# Side-chain replacements in a minibinder against an AbrB/MazE/SpoVT family protein

The target is an AbrB/MazE/SpoVT family DNA-binding domain-containing protein.

Target sequence: MTGEIIGMEDMMAIYEVTDRFEIDRETISVPLEKAGDGSVTANEDGSIEIVAPVSMPIRDWQPTLEDGIQGLGFSLGDDGEPWD

Starting binder sequence: SLQVAHDLDAIRRALELVDEGTSAMYFFNIVANIENIVRENPHLAAPEVLRREADLKRRIYKYRREGGPTDEQKAELVKDIQDLVDLLLKIHNQ

Computed backbone of the complex, before any changes:
Amino acid sequence: MTGEIIGMEDMMAIYEVTDRFEIDRETISVPLEKAGDGSVTANEDGSIEIVAPVSMPIRDWQPTLEDGIQGLGFSLGDDGEPWD
Amino acid sequence: SLQVAHDLDAIRRALELVDEGTSAMYFFNIVANIENIVRENPHLAAPEVLRREADLKRRIYKYRREGGPTDEQKAELVKDIQDLVDLLLKIHNQ
Repeated sequence: MTGEIIGMEDMMAIYEVTDRFEIDRETISVPLEKAGDGSVTANEDGSIEIVAPVSMPIRDWQPTLEDGIQGLGFSLGDDGEPWD
Repeated sequence: SLQVAHDLDAIRRALELVDEGTSAMYFFNIVANIENIVRENPHLAAPEVLRREADLKRRIYKYRREGGPTDEQKAELVKDIQDLVDLLLKIHNQ
């Protein structure tokens, strides 16, 4: 789909993952246009940019998003922090 | 020039997806995308544009604290964001 954009269901699927890391939704930026295989990057100001993929449904991409967030140094919720 | 019109078209298409289930955070992300367009295109940063961006953000945060926008409030946001898009296109085409 050319020019595919983020809908509310896409946003909720993203928040389902980011909430598990206890990331404040207001610090997440989601470009409206989906692109490629997607990406997860951290900005210098501590915000997170999440580009949704065109290549697959957002629900199928959630594990990749989770891995991307973990790759930025976030831990899944609760208190997870035995080791630094 | 064509990139600005393309990016603003994405805003209009996102507004068409607003429905009964749309949350305040969806609107917040739309405004964040507009702010990014303006940041990437500084000639669009007219005082009236900045005032409208700030007003929209204050209203969206207020609606979020109140448990989300009503259907009437969603319609008002859609209209006002459409008006902001029209203003941005007018400035861009000057």

All structures and binding outcomes here are computed predictions, not measurements.

## L17V + N33I

In the binder's first helix, L17 rests against target I5. In its second, N33 hydrogen-bonds to the backbone of target V30 and L32 and touches P31 and L32. What happens with valine at 17 and isoleucine at 33?

Predicted affinity is far lower, so the start remains the best design so far. No reliable binding position emerges. Isoleucine cannot make asparagine's side-chain hydrogen bonds, but either replacement could be responsible.

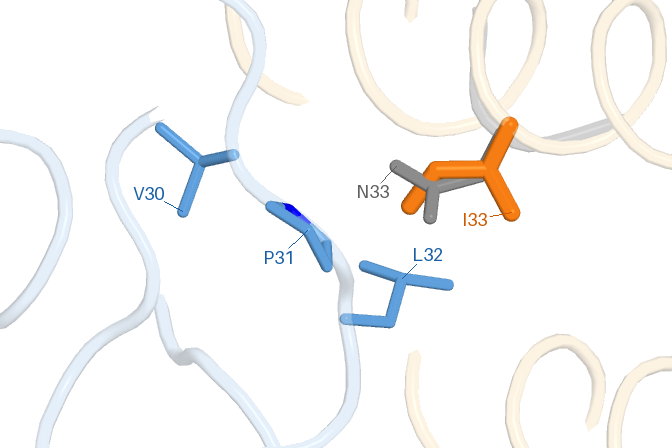
N33I overlaid on the earlier pose, with the old side chain gray, the new one orange, and target V30, P31 and L32 blue. Throughout, dashed lines are the polar contacts of just the one model drawn; the text goes by what most predictions agree on, which may be fewer bonds.

## N33F

Can an aromatic ring stand in for binder N33 and its bonds to the target backbone?

This variant is predicted to bind far worse. The binder sits differently, with F33 against target I5 and L32. The hydrophobic contact apparently cannot repay the lost hydrogen bonds.

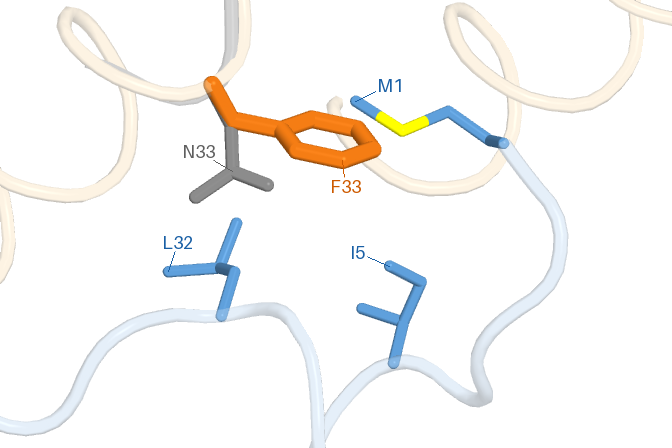
N33F with target M1, I5 and L32, the old binder overlaid on the new pose.

## L17E

What if binder L17, which leans on target I5, becomes a charged glutamate?

Predicted affinity drops sharply, and the binder cannot be placed with confidence. Holding a carboxylate against a hydrophobic side chain is probably costly.

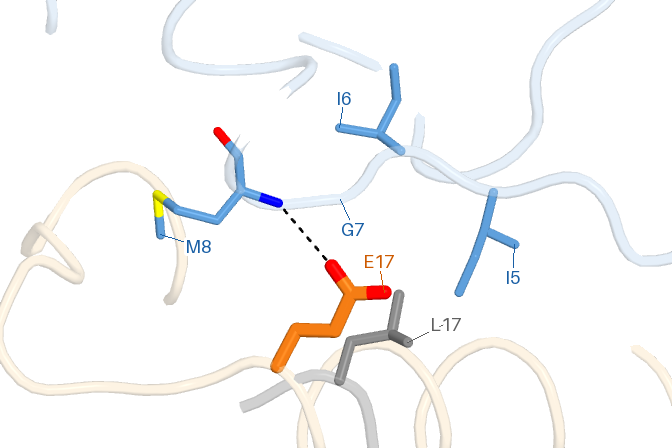
L17E with target I5, I6, G7 and M8.

## N33S

Serine is polar too, but shorter than asparagine. How does it fare in place of binder N33, beside the backbone of target V30 and L32?

The design is predicted to bind much worse. S33 touches target L32 but makes neither hydrogen bond, probably for lack of reach. Binder R13 also loses its bond to target G3, and binder L17 leaves target I5.

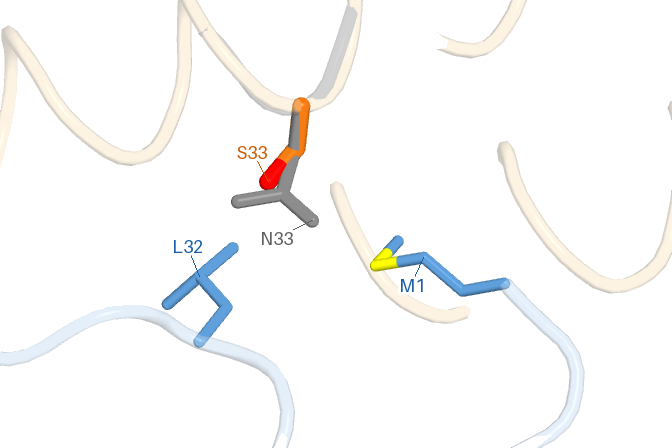
N33S with target M1 and L32, the old binder overlaid on the new pose.

## A10E

A10, in the binder's first helix, only grazes target I5, L32 and E33. What does glutamate do here?

It gives far lower predicted affinity. E10 presses against target E33, which loses its packing with binder H6 and its salt bridge with binder R13. Repulsion between the two acids is the likely cause.

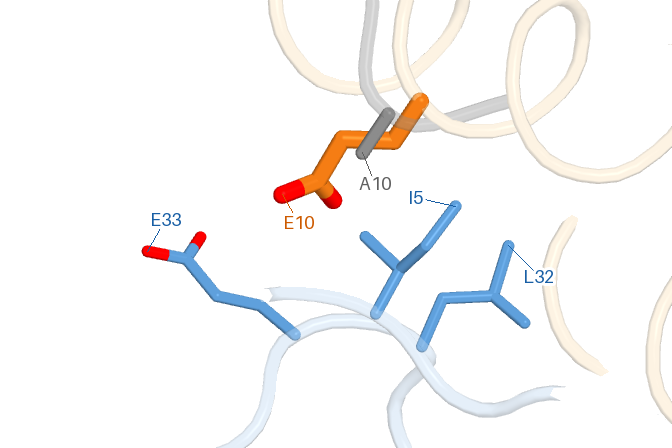
A10E with target I5, L32 and E33.

## Y26H

Y26, in the binder's second helix, hydrogen-bonds to the backbone of target I6 and nestles among I6, G7, M8 and M11. How does histidine's smaller ring compare?

It is predicted to bind worse. H26 keeps target M8 and M11 but loses I6 and G7, suggesting that it cannot span the site. Binder R13's salt bridge and binder S23's contact with target M8 also disappear.

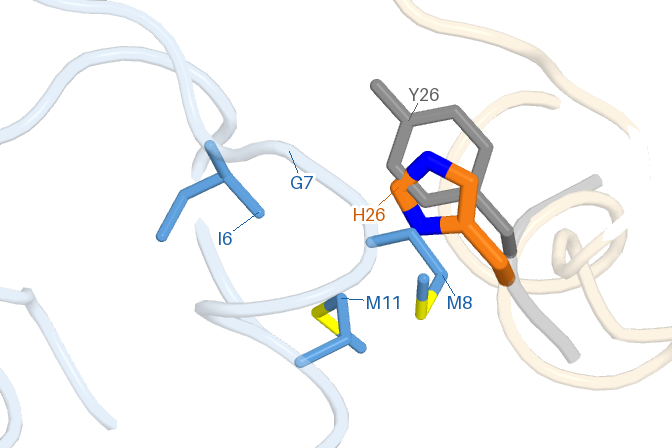
Y26H with target I6, G7, M8 and M11.

## Y26N

What if binder Y26 becomes asparagine, offering the same target patch an amide instead of a ring?

Predicted affinity is much lower, with no dependable pose. A short polar side chain probably supplies neither tyrosine's reach nor its broad packing surface.

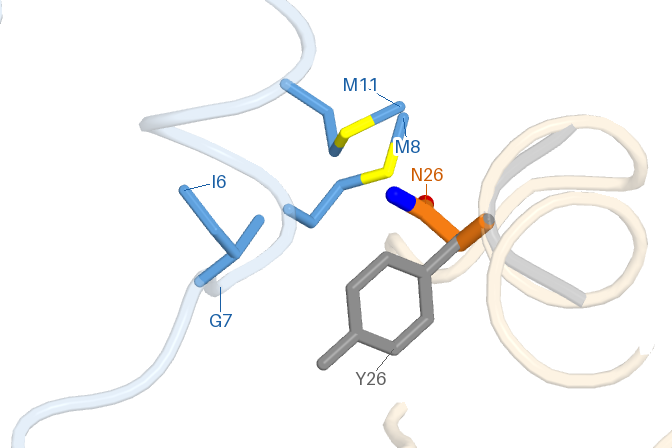
Y26N overlaid on the earlier pose, with target I6, G7, M8 and M11.

## S23L + Y26N

S23, in a binder loop, touches target M8, as does binder Y26. What comes of pairing leucine at 23 with asparagine at 26?

The pair is predicted to bind far worse than the best design so far. L23 meets target M12, N26 retains only target M8, and binder N33 loses target P31. Leucine evidently does not make up for the missing tyrosine.

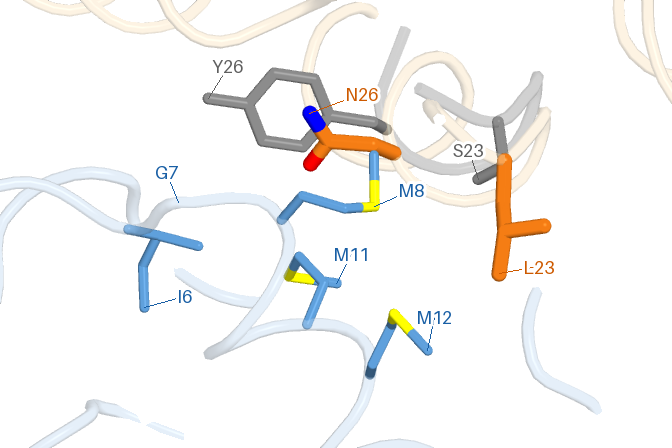
S23L + Y26N with target I6, G7, M8, M11 and M12.

## A14I

A14, in the binder's first helix, sits against target L32. How does a bulkier hydrophobic residue fare?

Predicted affinity falls steeply. I14 reaches target I5, I6 and L32, but binder R13 loses its bond to target G3 and binder L17 loses target I5. The added bulk may wedge these neighbors away.

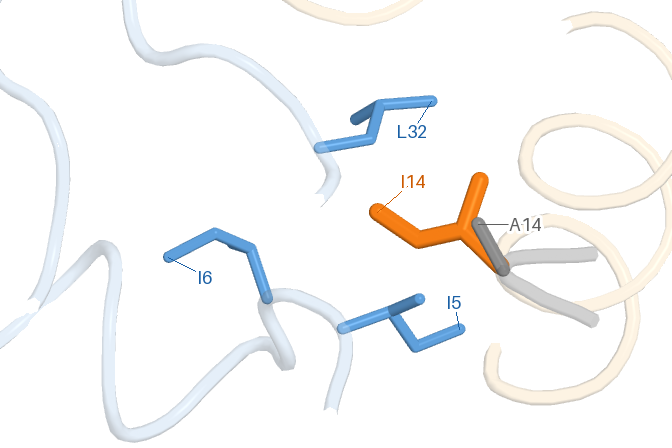
A14I with target I5, I6 and L32.

## A14Y + Y26W

What follows from enlarging both binder A14, beside target L32, and binder Y26, bonded to target I6?

Modelled binding is far worse, and no trustworthy pose results. Crowding at 14 would agree with the previous step, but tryptophan also removes tyrosine's hydroxyl, and the effects cannot be separated.

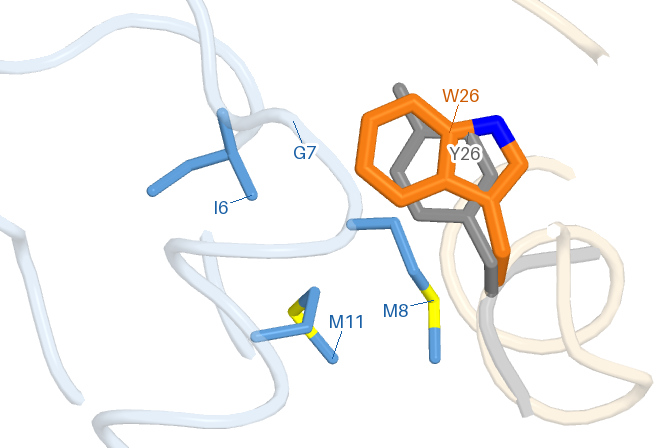
Y26W overlaid on the earlier pose, with target I6, G7, M8 and M11.

## R13W

R13, in the binder's first helix, bonds to the backbone of target G3, lies along I5 and forms a salt bridge with E33. Can tryptophan take its place?

The variant has far lower predicted affinity, and its placement is uncertain. A rigid, neutral ring probably cannot reproduce arginine's flexible reach and polar contacts.

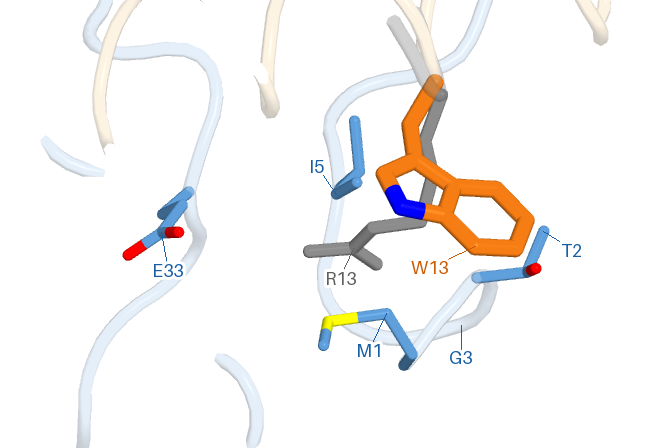
R13W with target M1, T2, G3, I5 and E33.

## I11V + S23G

The starting sequence is still the best design so far. Its I11, in the first helix, touches target L32, and its loop residue S23 touches target M8. What happens when both shrink?

Predicted affinity is far higher, and both replacements carry forward. V11 keeps target L32, G23 only brushes target M8, and binder R64 now lies near the like-charged target R25. These contacts do not explain the gain. Valine may fit more easily, or glycine may relax the loop, but neither is tested alone.

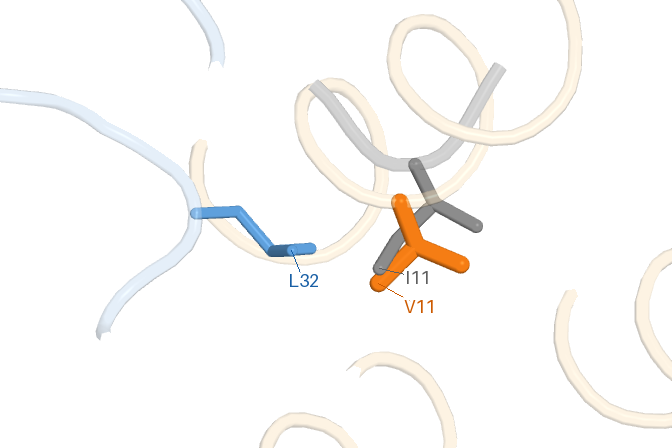
I11V with target L32.

## I30H

I30, in the binder's second helix, scarcely reaches target L32. Does histidine change anything?

The design is predicted to bind much worse, although H30 makes fuller contact with target L32. A polar ring may be poorly suited to this hydrophobic spot.

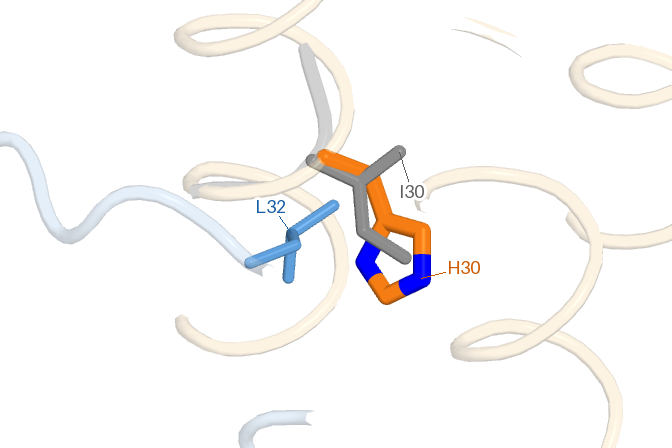
I30H with target L32.

## Y61R

Y61, in the binder's third helix, lies against target E26. What does arginine do in its place?

The variant is predicted to bind better and becomes the best design so far. R61 keeps the contact with target E26 and adds a salt bridge, so charge complementarity is the likely reason.

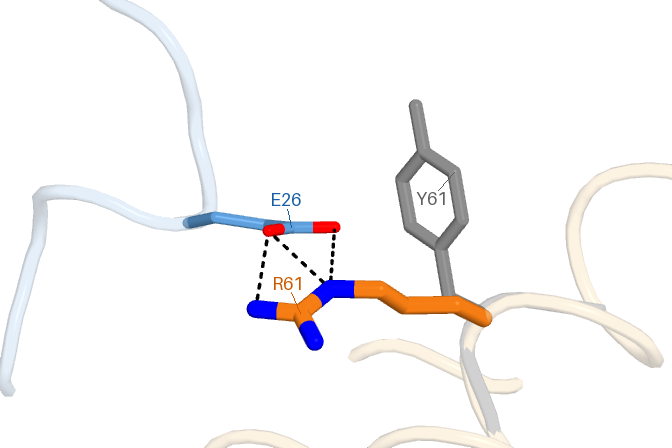
Y61R with target E26.

## R13I + N33L

Binder R13 bonds to the target backbone at G3, and binder N33 does so at V30 and L32. What if both become hydrophobic?

Predicted affinity is far lower, and the complex has no convincing arrangement. Neither new side chain can form those hydrogen bonds, a plausible cause, though the share of each is unknown.

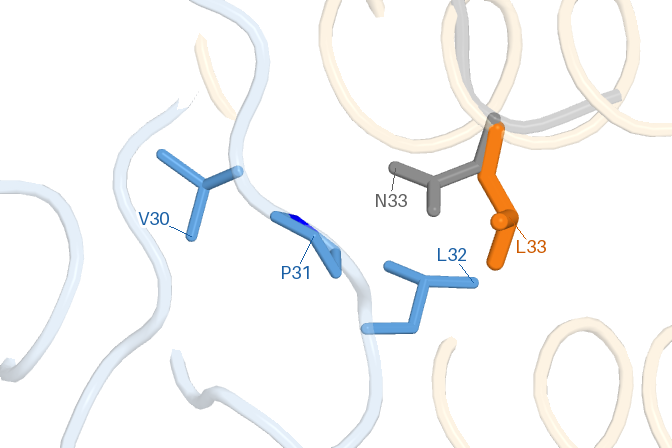
N33L overlaid on the earlier pose, with target V30, P31 and L32.

## I30V

How does valine compare with binder I30, which makes only glancing contact with target L32?

Predicted affinity is about the same, and I30 stays. V30 also just skims target L32. Set beside I30H, this step suggests that hydrophobic character matters more here than exact size.

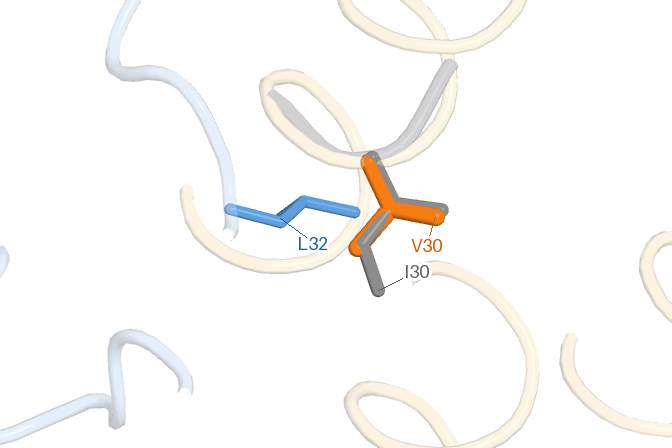
I30V with target L32.

## D71N

D71, in the binder's fourth helix, has no lasting contact with the target. Does removing its charge matter?

Predicted binding is essentially unchanged, and the replacement is not kept. N71 makes no steady contact either, which probably explains the result.

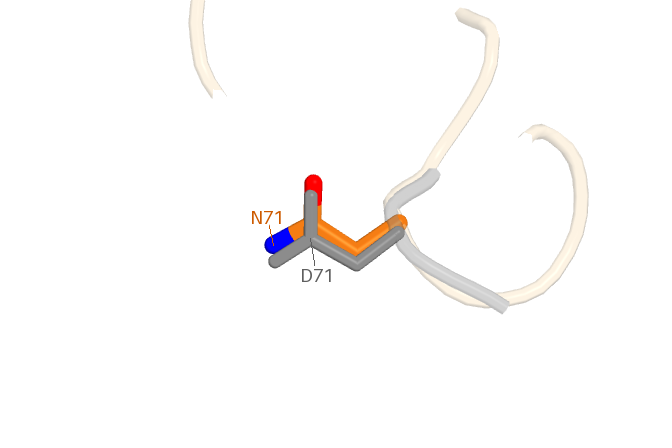
D71N, with no target residue near enough to draw.

## H6R

H6, in the binder's first helix, touches and hydrogen-bonds to target E33. What does a positively charged arginine bring?

The variant is predicted to bind about as well, so H6 stays. R6 hardly contacts target E33, but binder D7 no longer sits close to that like charge. The lost bond and the eased repulsion may cancel.

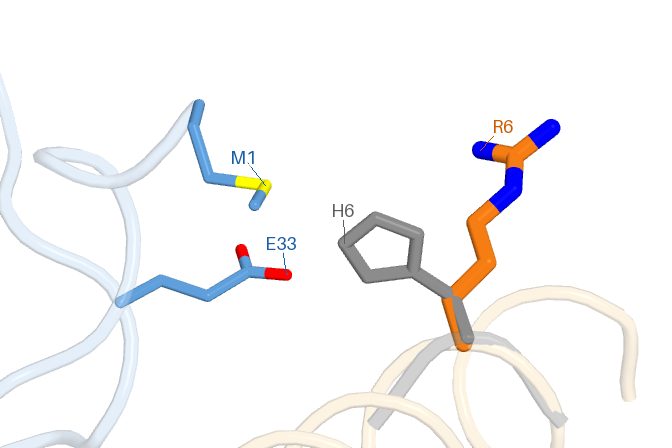
H6R with target M1 and E33.

## What this target wants from a binder

The best design overall carries I11V + S23G + Y61R. It is predicted to bind far better than the start, with a confidently modelled interface.

Final binder sequence: SLQVAHDLDAVRRALELVDEGTGAMYFFNIVANIENIVRENPHLAAPEVLRREADLKRRIRKYRREGGPTDEQKAELVKDIQDLVDLLLKIHNQ

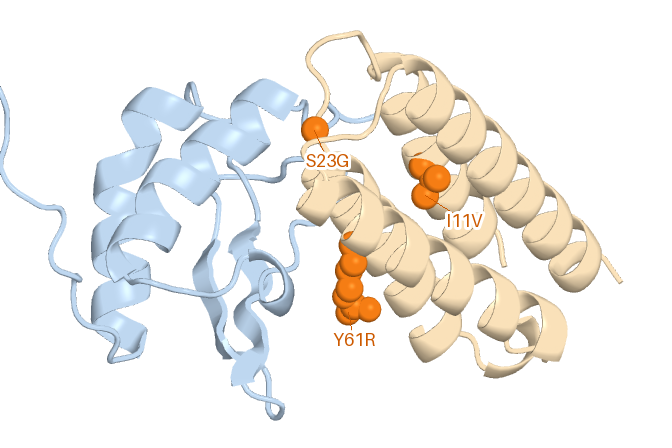
The final complex, with the target pale blue, the binder pale orange, and side chains that differ from the start as orange spheres.

The predictions favor binder side chains that hydrogen-bond to the backbone of the target's loops while packing closely: arginine at 13 for target G3, tyrosine at 26 for target I6, and asparagine at 33 for target V30 and L32. Binder M25, F28 and N29 also line the interface, though no step tests them.

Around target I5 and L32, they favor modest hydrophobic residues on the binder: alanine at 14, leucine at 17, and isoleucine or valine at 30. Valine at 11 and glycine at 23 are favored as a pair, and arginine at 61 suits target E26.

They disfavor added bulk at binder position 14, acids at 10 or 17, histidine at 30, smaller residues at 26, and trading hydrogen bonds to the target backbone for hydrophobic contact.